Target, a bacterial quinol monooxygenase: MIHVVATVELNPGTREAFLAEFNKLVPTVLAEVGCVSYTPTIDFEPAIPGQTAMGPDRVVVVEQWQSIENLAAHGAAPHMKAYRQAVKPYVRGMELRILQAA

Starting nanobody (VHH): QVQLVESGGGLVQAGGSLRLSCAASGFTLSNYAVHWYRQAPGKEREWVAAIVWNKDVTHYADSVKGRFTISRDNAKNTVYLQMNSLKPEDTAVYYCNVKRVSRSGEENSYWGQGTQVTVSS

This is the structural model for those sequences.
């Protein structure tokens, strides 16, 4: 099981538009061989004591994949190319953490 | 030949329940992700629920969490959507979508014709 935490940095005020495009993508990613889960996340409201806020201009995508090969295929997929073009006006950057159980 | 047949729609009072079925022939459903979508009059089609591959991992839109349950019976090659605590805003045509994206990125996608669900107050 491969766990992925992708932090998407967005241009100010664009999160709603980004999520509209992202949510169109999610059903196709869930249909990829080896995809277990693929979830865009934002800060939980109301805030919990001790919570570090990510703020209004970030989305964290939490993912689970059966294998690293499945994740590699995901990165190269045509629907991911199309998605990256669609969200290009909104995205300032991305940080990718690829994790395994300790 | 490949076919998807949705059934189980109808008229129900608010608070009631329905179970939708999506039965497949010509291919094995457990090799695919199965989605339910719905479309209300004048609105865009929206995603409702998914069951992912042969792991039976399920996902739900926030608007239906706790009320709807997607499941599958591999022996019958059928996916179900159990809809409980129905509300008037659940009124829509419900579509089954069967989809797989290969490791090379090739997409196979099939849609049923839809089944009407009408929830009266």
């Amino acid at each position: 099981m491969i766990h992925v935490v992708a932090t998407v940095e967005l241009n100010p005020g664009t999160r709603e538009a980004f999520l509209a495009e992202f949510n169109k993508l999610v059903p196709t990613v869930l249909a990829e061989v080896g995809c277990v889960s693929y979830t865009p996340t934002i800060d939980f409201e109301p805030a919990i004591p001790g919570q570090t806020a990510m703020g209004p201009d970030r989305v964290v995508v939490v993912e689970q994949w059966q294998s690293i090969e499945n994740l590699a295929a995901h990165g190269a997929a045509p629907h991911m190319k199309a998605y990256r073009q669609a969200v290009k006006p909104y995205v300032r950057g991305m940080e990718l953490r690829i994790l395994q159980a300790a | 030949q490949v076919q998807l047949v949705e059934s189980g729609g109808g008229l129900v009072q608010a608070g009631g329940s329905l179970r939708l079925s999506c039965a497949a022939s010509g291919f094995t459903l457990s090799n695919y992700a199965v989605h339910w979508y719905r479309q209300a009059p004048g609105k865009e089609r929206e995603w409702v629920a998914a069951i992912v591959w042969n792991k039976d991992v399920t996902h739900y839109a926030d608007s239906v969490k706790g009320r709807f349950t997607i499941s599958r019976d591999n022996a019958k090659n059928t996916v179900y959507l159990q809809m409980n605590s129905l509300k008037p805003e659940d009124t829509a045509v419900y579509y089954c979508n069967v989809k797989r994206v290969s490791r090379s990125g090739e997409e196979n996608s099939y849609w049923g014709q839809g089944t009407q669900v009408t929830v009266s107050s």

The site centered on the target's helical residues P27, L30 and A31, the E32–C35 loop, and strand residues V36 and S37. All three CDRs and the binder's framework residue W47 touched it. Numbering is sequential along each chain, with no antibody scheme applied.

All structures and binding outcomes here were computed, and none was measured experimentally. Each mutant was compared with the parent sequence, the best design up to that point.

## S102→T + G105→R

In the binder's CDR3, S102 grazed the target's V33 and G105 grazed its P78. The predicted verdict on the pair was greatly reduced binding. No reliable pose emerged. Added bulk or the loss of a flexible glycine may have disturbed the loop, but neither mutation was tested alone.

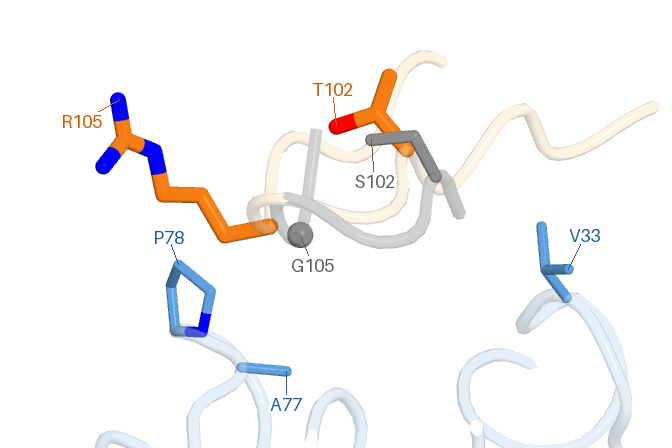
S102→T + G105→R near target V33, A77 and P78, with old side chains gray, new ones orange and target residues blue. In every panel, a dashed line is a polar contact in that particular model; only those that persist from model to model count as bonds in the text.

## K55→L

The binder's K55, in CDR2, had no consistent target contact. With K55→L, modelled binding came out about equal to the parent's. Leucine rested against the target's V36, but this hydrophobic contact brought no evident gain.

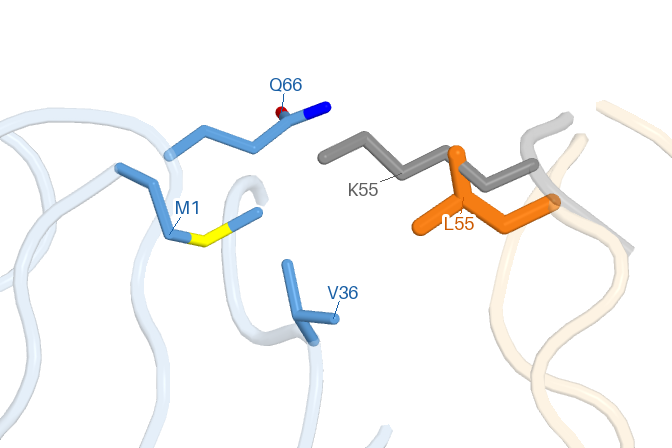
K55→L near target M1, V36 and Q66.

## V52→T

The binder's V52, in CDR2, packed against the target's L30. In the V52→T mutant, predicted recognition was poorer than in the parent. Threonine only brushed target L30, C35 and V36. It resembles valine in shape, so its hydroxyl probably suited this hydrophobic patch less well than a methyl group.

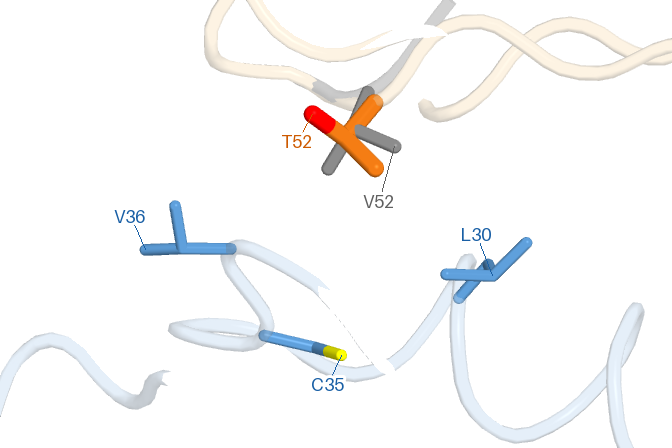
V52→T near target L30, C35 and V36.

## K99→M + V101→W

In the binder's CDR3, K99 leaned on the target's A31. V101 packed against target A31 and E32 and made backbone-to-backbone hydrogen bonds with A31 and V33. Put simply, the pair was predicted to make the binder stick far less tightly. The model could not place it confidently. Tryptophan might have crowded the backbone pairing, though this mutant could not separate the two changes.

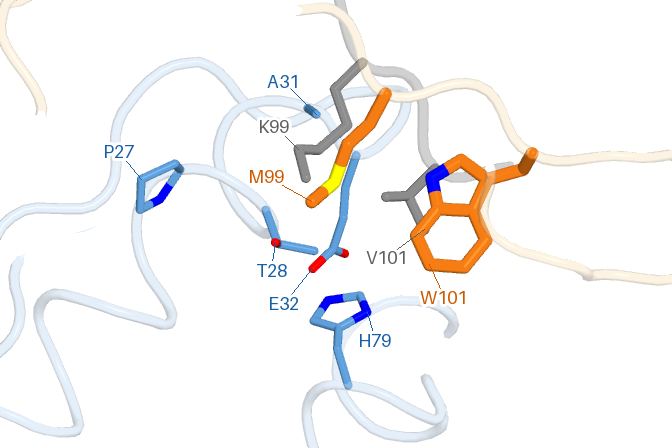
K99→M + V101→W laid onto the parent's pose, near target P27, T28, A31, E32 and H79.

## V101→Y

This mutation replaced the binder's V101 alone, where it lay against target A31 and E32. The computed verdict was sharply reduced binding, with no dependable pose. An aromatic ring was probably too large where the backbones met, which could also explain the tryptophan mutant.

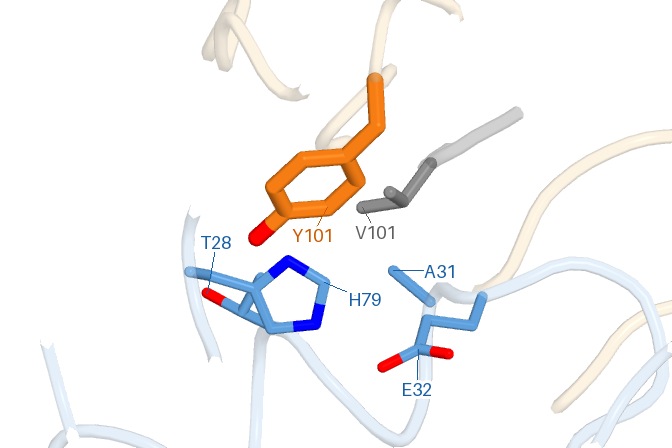
V101→Y laid onto the parent's pose, near target T28, A31, E32 and H79.

## W53→E

The binder's W53, in CDR2, covered target E32 and V33 and hydrogen-bonded to the E32 backbone. With W53→E, predicted binding came out stronger, and this mutant became the parent sequence. Glutamate only skimmed target V33 and G34, so the contacts did not explain the gain. Removing the large ring may have let CDR2 settle more comfortably.

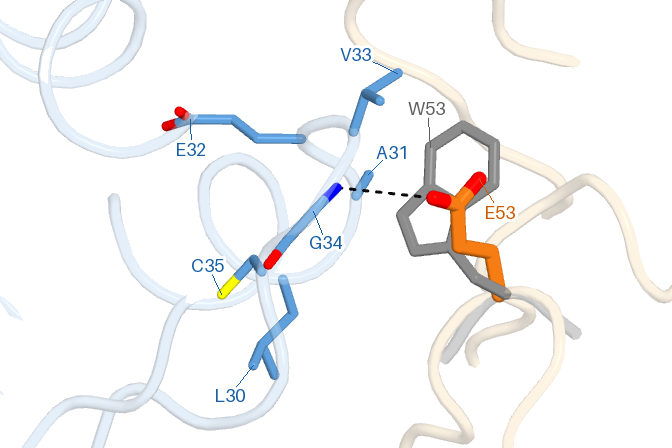
W53→E beside target L30 through C35.

## H59→L

The binder's H59, in CDR2, packed against target L30 and S37 and hydrogen-bonded to the V36 backbone. In the H59→L mutant, modelled recognition was far poorer, and the pose was uncertain. Leucine's side chain cannot hydrogen-bond, so it probably left the edge of the target's strand without a partner.

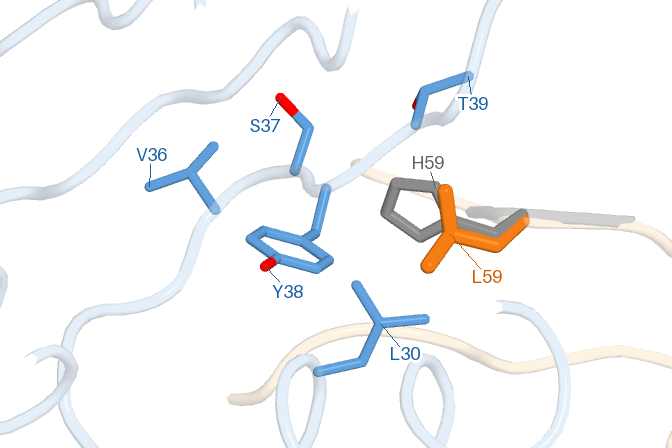
H59→L laid onto the parent's pose, near target L30 and V36 through T39.

## K55→R

In the current parent, the binder's K55 lay against the target's Q66. K55→R was expected to leave the binder sticking about as before. Arginine touched target V36 instead. Together with the leucine result, this suggested a tolerant position.

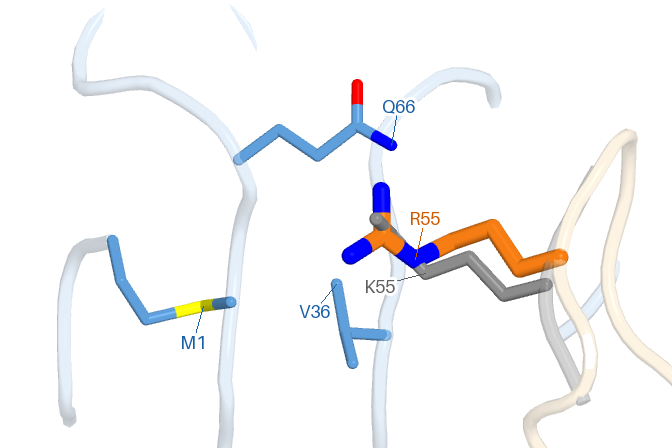
K55→R near target M1, V36 and Q66.

## V101→N

Asparagine replaced the binder's V101, whose backbone paired with target A31 and V33. The predicted verdict was greatly reduced binding, and no convincing pose was found. Asparagine is close to valine in size, so bulk alone seemed unlikely to explain this position. Hydrophobicity or shape probably mattered too.

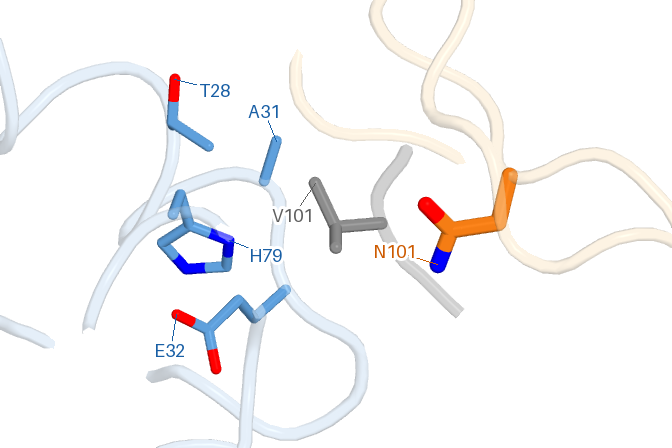
V101→N laid onto the parent's pose, near target T28, A31, E32 and H79.

## V101→L

Leucine offered a longer hydrophobic side chain where the binder's V101 met target A31 and E32. With V101→L, computed binding came out much weaker, without a reliable pose. Tryptophan, tyrosine, asparagine and leucine all lack valine's β-branch. That compact branch probably both fitted the space and favored the extended backbone needed for pairing.

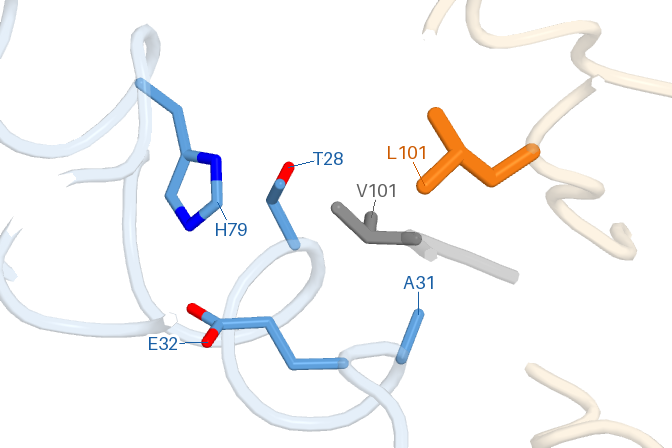
V101→L laid onto the parent's pose, near target T28, A31, E32 and H79.

## N54→S

The binder's N54, in CDR2, made no lasting contact with the target. In the N54→S mutant, predicted recognition improved, and the mutation was carried forward. Serine hydrogen-bonded to the target's C35 backbone and nestled against V36 and Q66, while the binder's H35 gained contact with target L30. The shorter polar side chain probably allowed a closer approach.

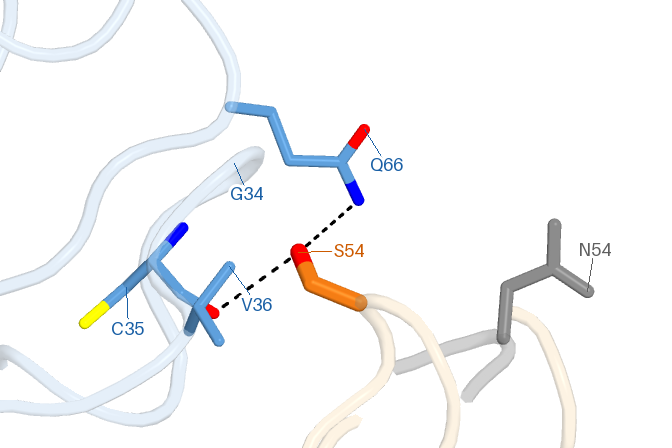
N54→S with the old binder laid onto the new pose, near target G34, C35, V36 and Q66.

## A50→I

The binder's A50, in CDR2, lightly touched the target's L30. A50→I was predicted to make the binder stick far less tightly. It could no longer be placed with confidence. With binder H35, V52 and H59 already around L30, there was probably no room for isoleucine.

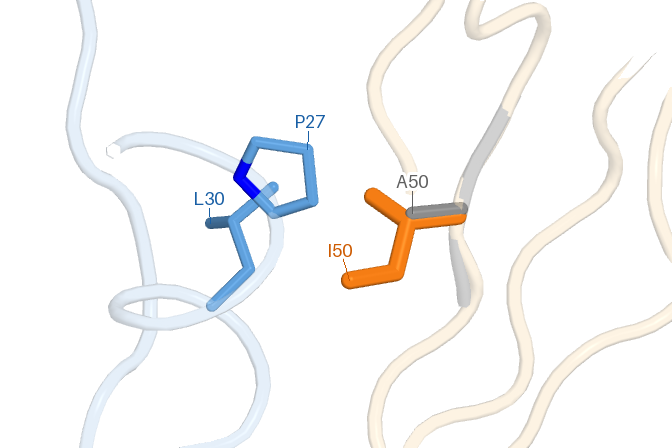
A50→I laid onto the parent's pose, near target P27 and L30.

## K55→L + K99→M

The binder's K55 grazed target M1 and Q66, and its K99 rested on target A31. The modelled verdict on the pair was improved binding, and both mutations entered the parent sequence. L55 kept the same faint contacts, whereas M99 packed against target T28 as well as A31. Methionine may have covered the helix without the cost of burying a charge. K55→L had been neutral earlier, which pointed toward M99, but K99→M was never tested alone.

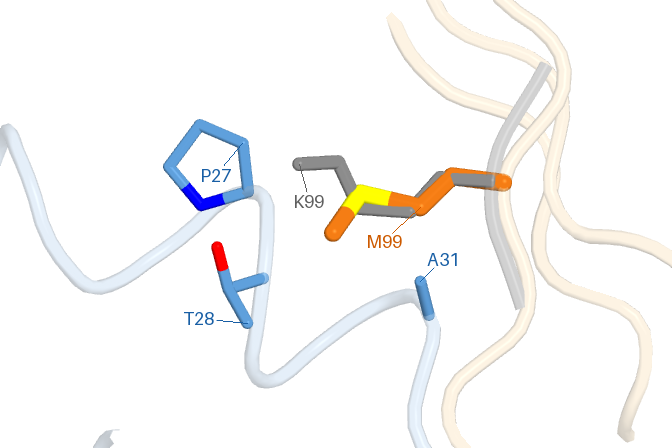
K99→M near target P27, T28 and A31.

## V52→E

The binder's V52 now sat against both L30 and V36 of the target. With V52→E, predicted binding came out far weaker, and no trustworthy pose remained. As with threonine, polarity seemed unwelcome here, and burying a carboxylate would cost more than burying a hydroxyl.

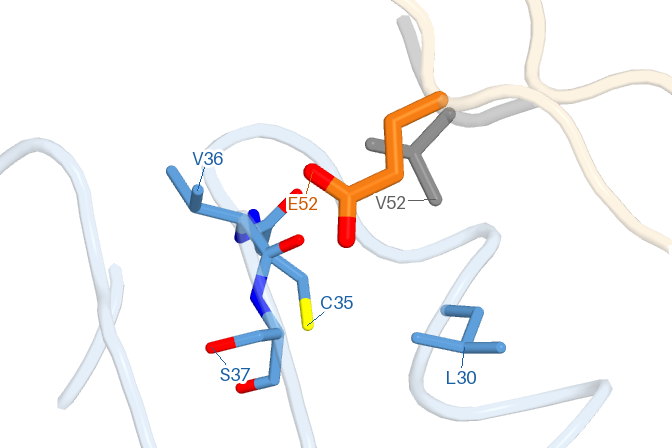
V52→E laid onto the parent's pose, near target L30, C35, V36 and S37.

## S109→N

The binder's S109, in CDR3, had no regular target contact. In the S109→N mutant, computed recognition roughly equalled the parent's. Asparagine also stayed clear of the target. The binder's R103 lost its contact with target V33, at no apparent cost.

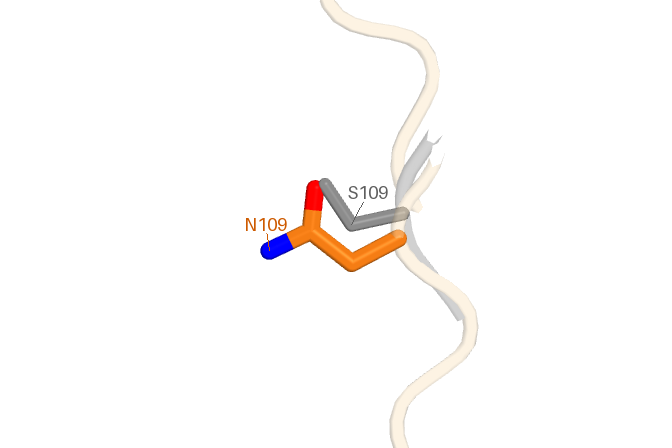
S109→N, with no target residue close enough to be drawn.

## R100→A

The binder's R100, in CDR3, packed against the target's V33. R100→A was expected to make the binder stick much less tightly. Alanine merely brushed target A31, and the binder's H35 lost contact with target L30. Arginine's long side chain had probably both covered V33 and helped seat the binder.

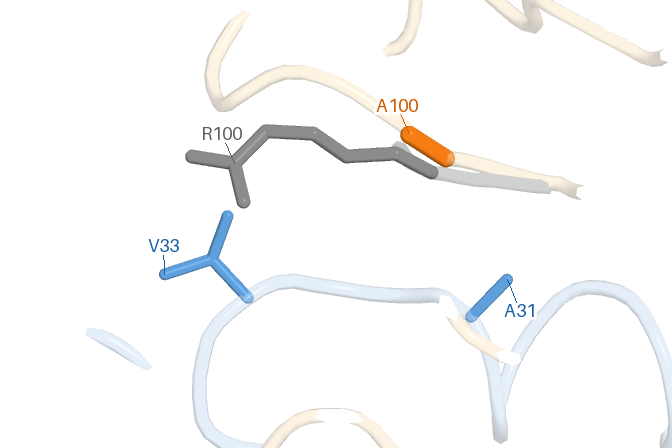
R100→A near target A31 and V33.

## S54→I

In this parent, the binder's S54 hydrogen-bonded to target Q66 and the G34 and C35 backbone, and packed against G34, V36 and Q66. The predicted verdict on S54→I was reduced binding. Isoleucine kept the packing but lost the hydrogen bonds. Binder H35 and V57 also lost contact with target L30 and V36, respectively. Since asparagine had also done worse than serine, the position seemed to need both small size and polarity.

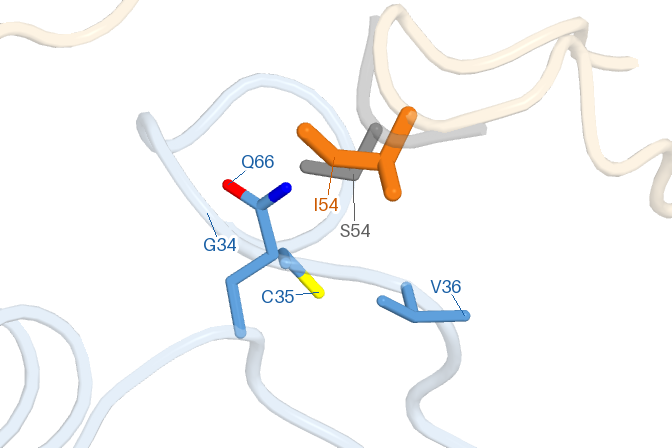
S54→I near target G34, C35, V36 and Q66.

## A33→L

The binder's A33, in CDR1, sat against the target's A31. With A33→L, modelled binding came out far weaker, and the model settled on no clear pose. The facing alanines probably left too little space for leucine.

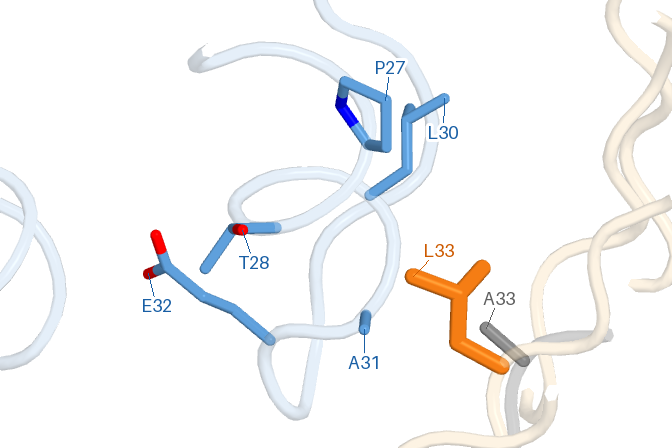
A33→L laid onto the parent's pose, near target P27, T28, L30, A31 and E32.

## Final design

The best design carried W53→E + N54→S + K55→L + K99→M. Its interface was modelled confidently, and its predicted binding was far better than that of the starting nanobody.

Final sequence: QVQLVESGGGLVQAGGSLRLSCAASGFTLSNYAVHWYRQAPGKEREWVAAIVESLDVTHYADSVKGRFTISRDNAKNTVYLQMNSLKPEDTAVYYCNVMRVSRSGEENSYWGQGTQVTVSS

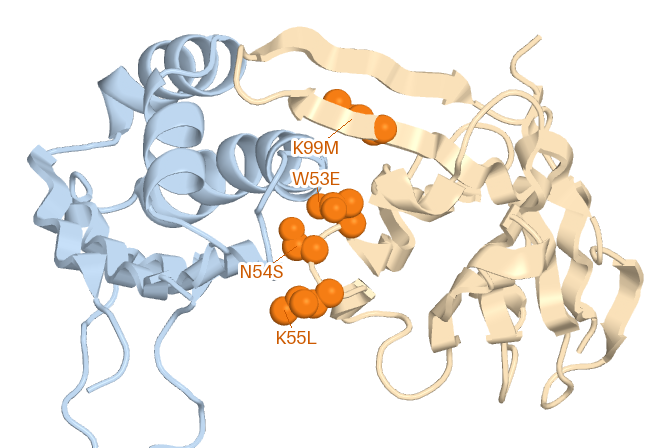
The final complex, with the target pale blue, the binder pale orange and side chains that differ from the start as orange spheres.

## What the target wanted

The predictions favored a close fit along target P27–S37. In the binder's CDR3, they favored compact, β-branched V101 pairing with the target's A31 and V33 backbone, and long R100 over V33. Methionine at 99 probably suited target T28 and A31. In CDR2, they favored hydrophobic V52 against target L30 and V36, with small, polar S54 and hydrogen-bonding H59 meeting the target's backbone. Binder H35 and W47 held target P27, and V57 touched V36, though none of these was varied.

The predictions argued against larger side chains at binder positions 33 and 50, polar ones at 52, purely hydrophobic ones at 54 and 59, alanine at 100, and every replacement tried at 101. Glutamate was preferred to tryptophan at 53 despite touching the target less, and positions 55 and 109 tolerated the changes tried.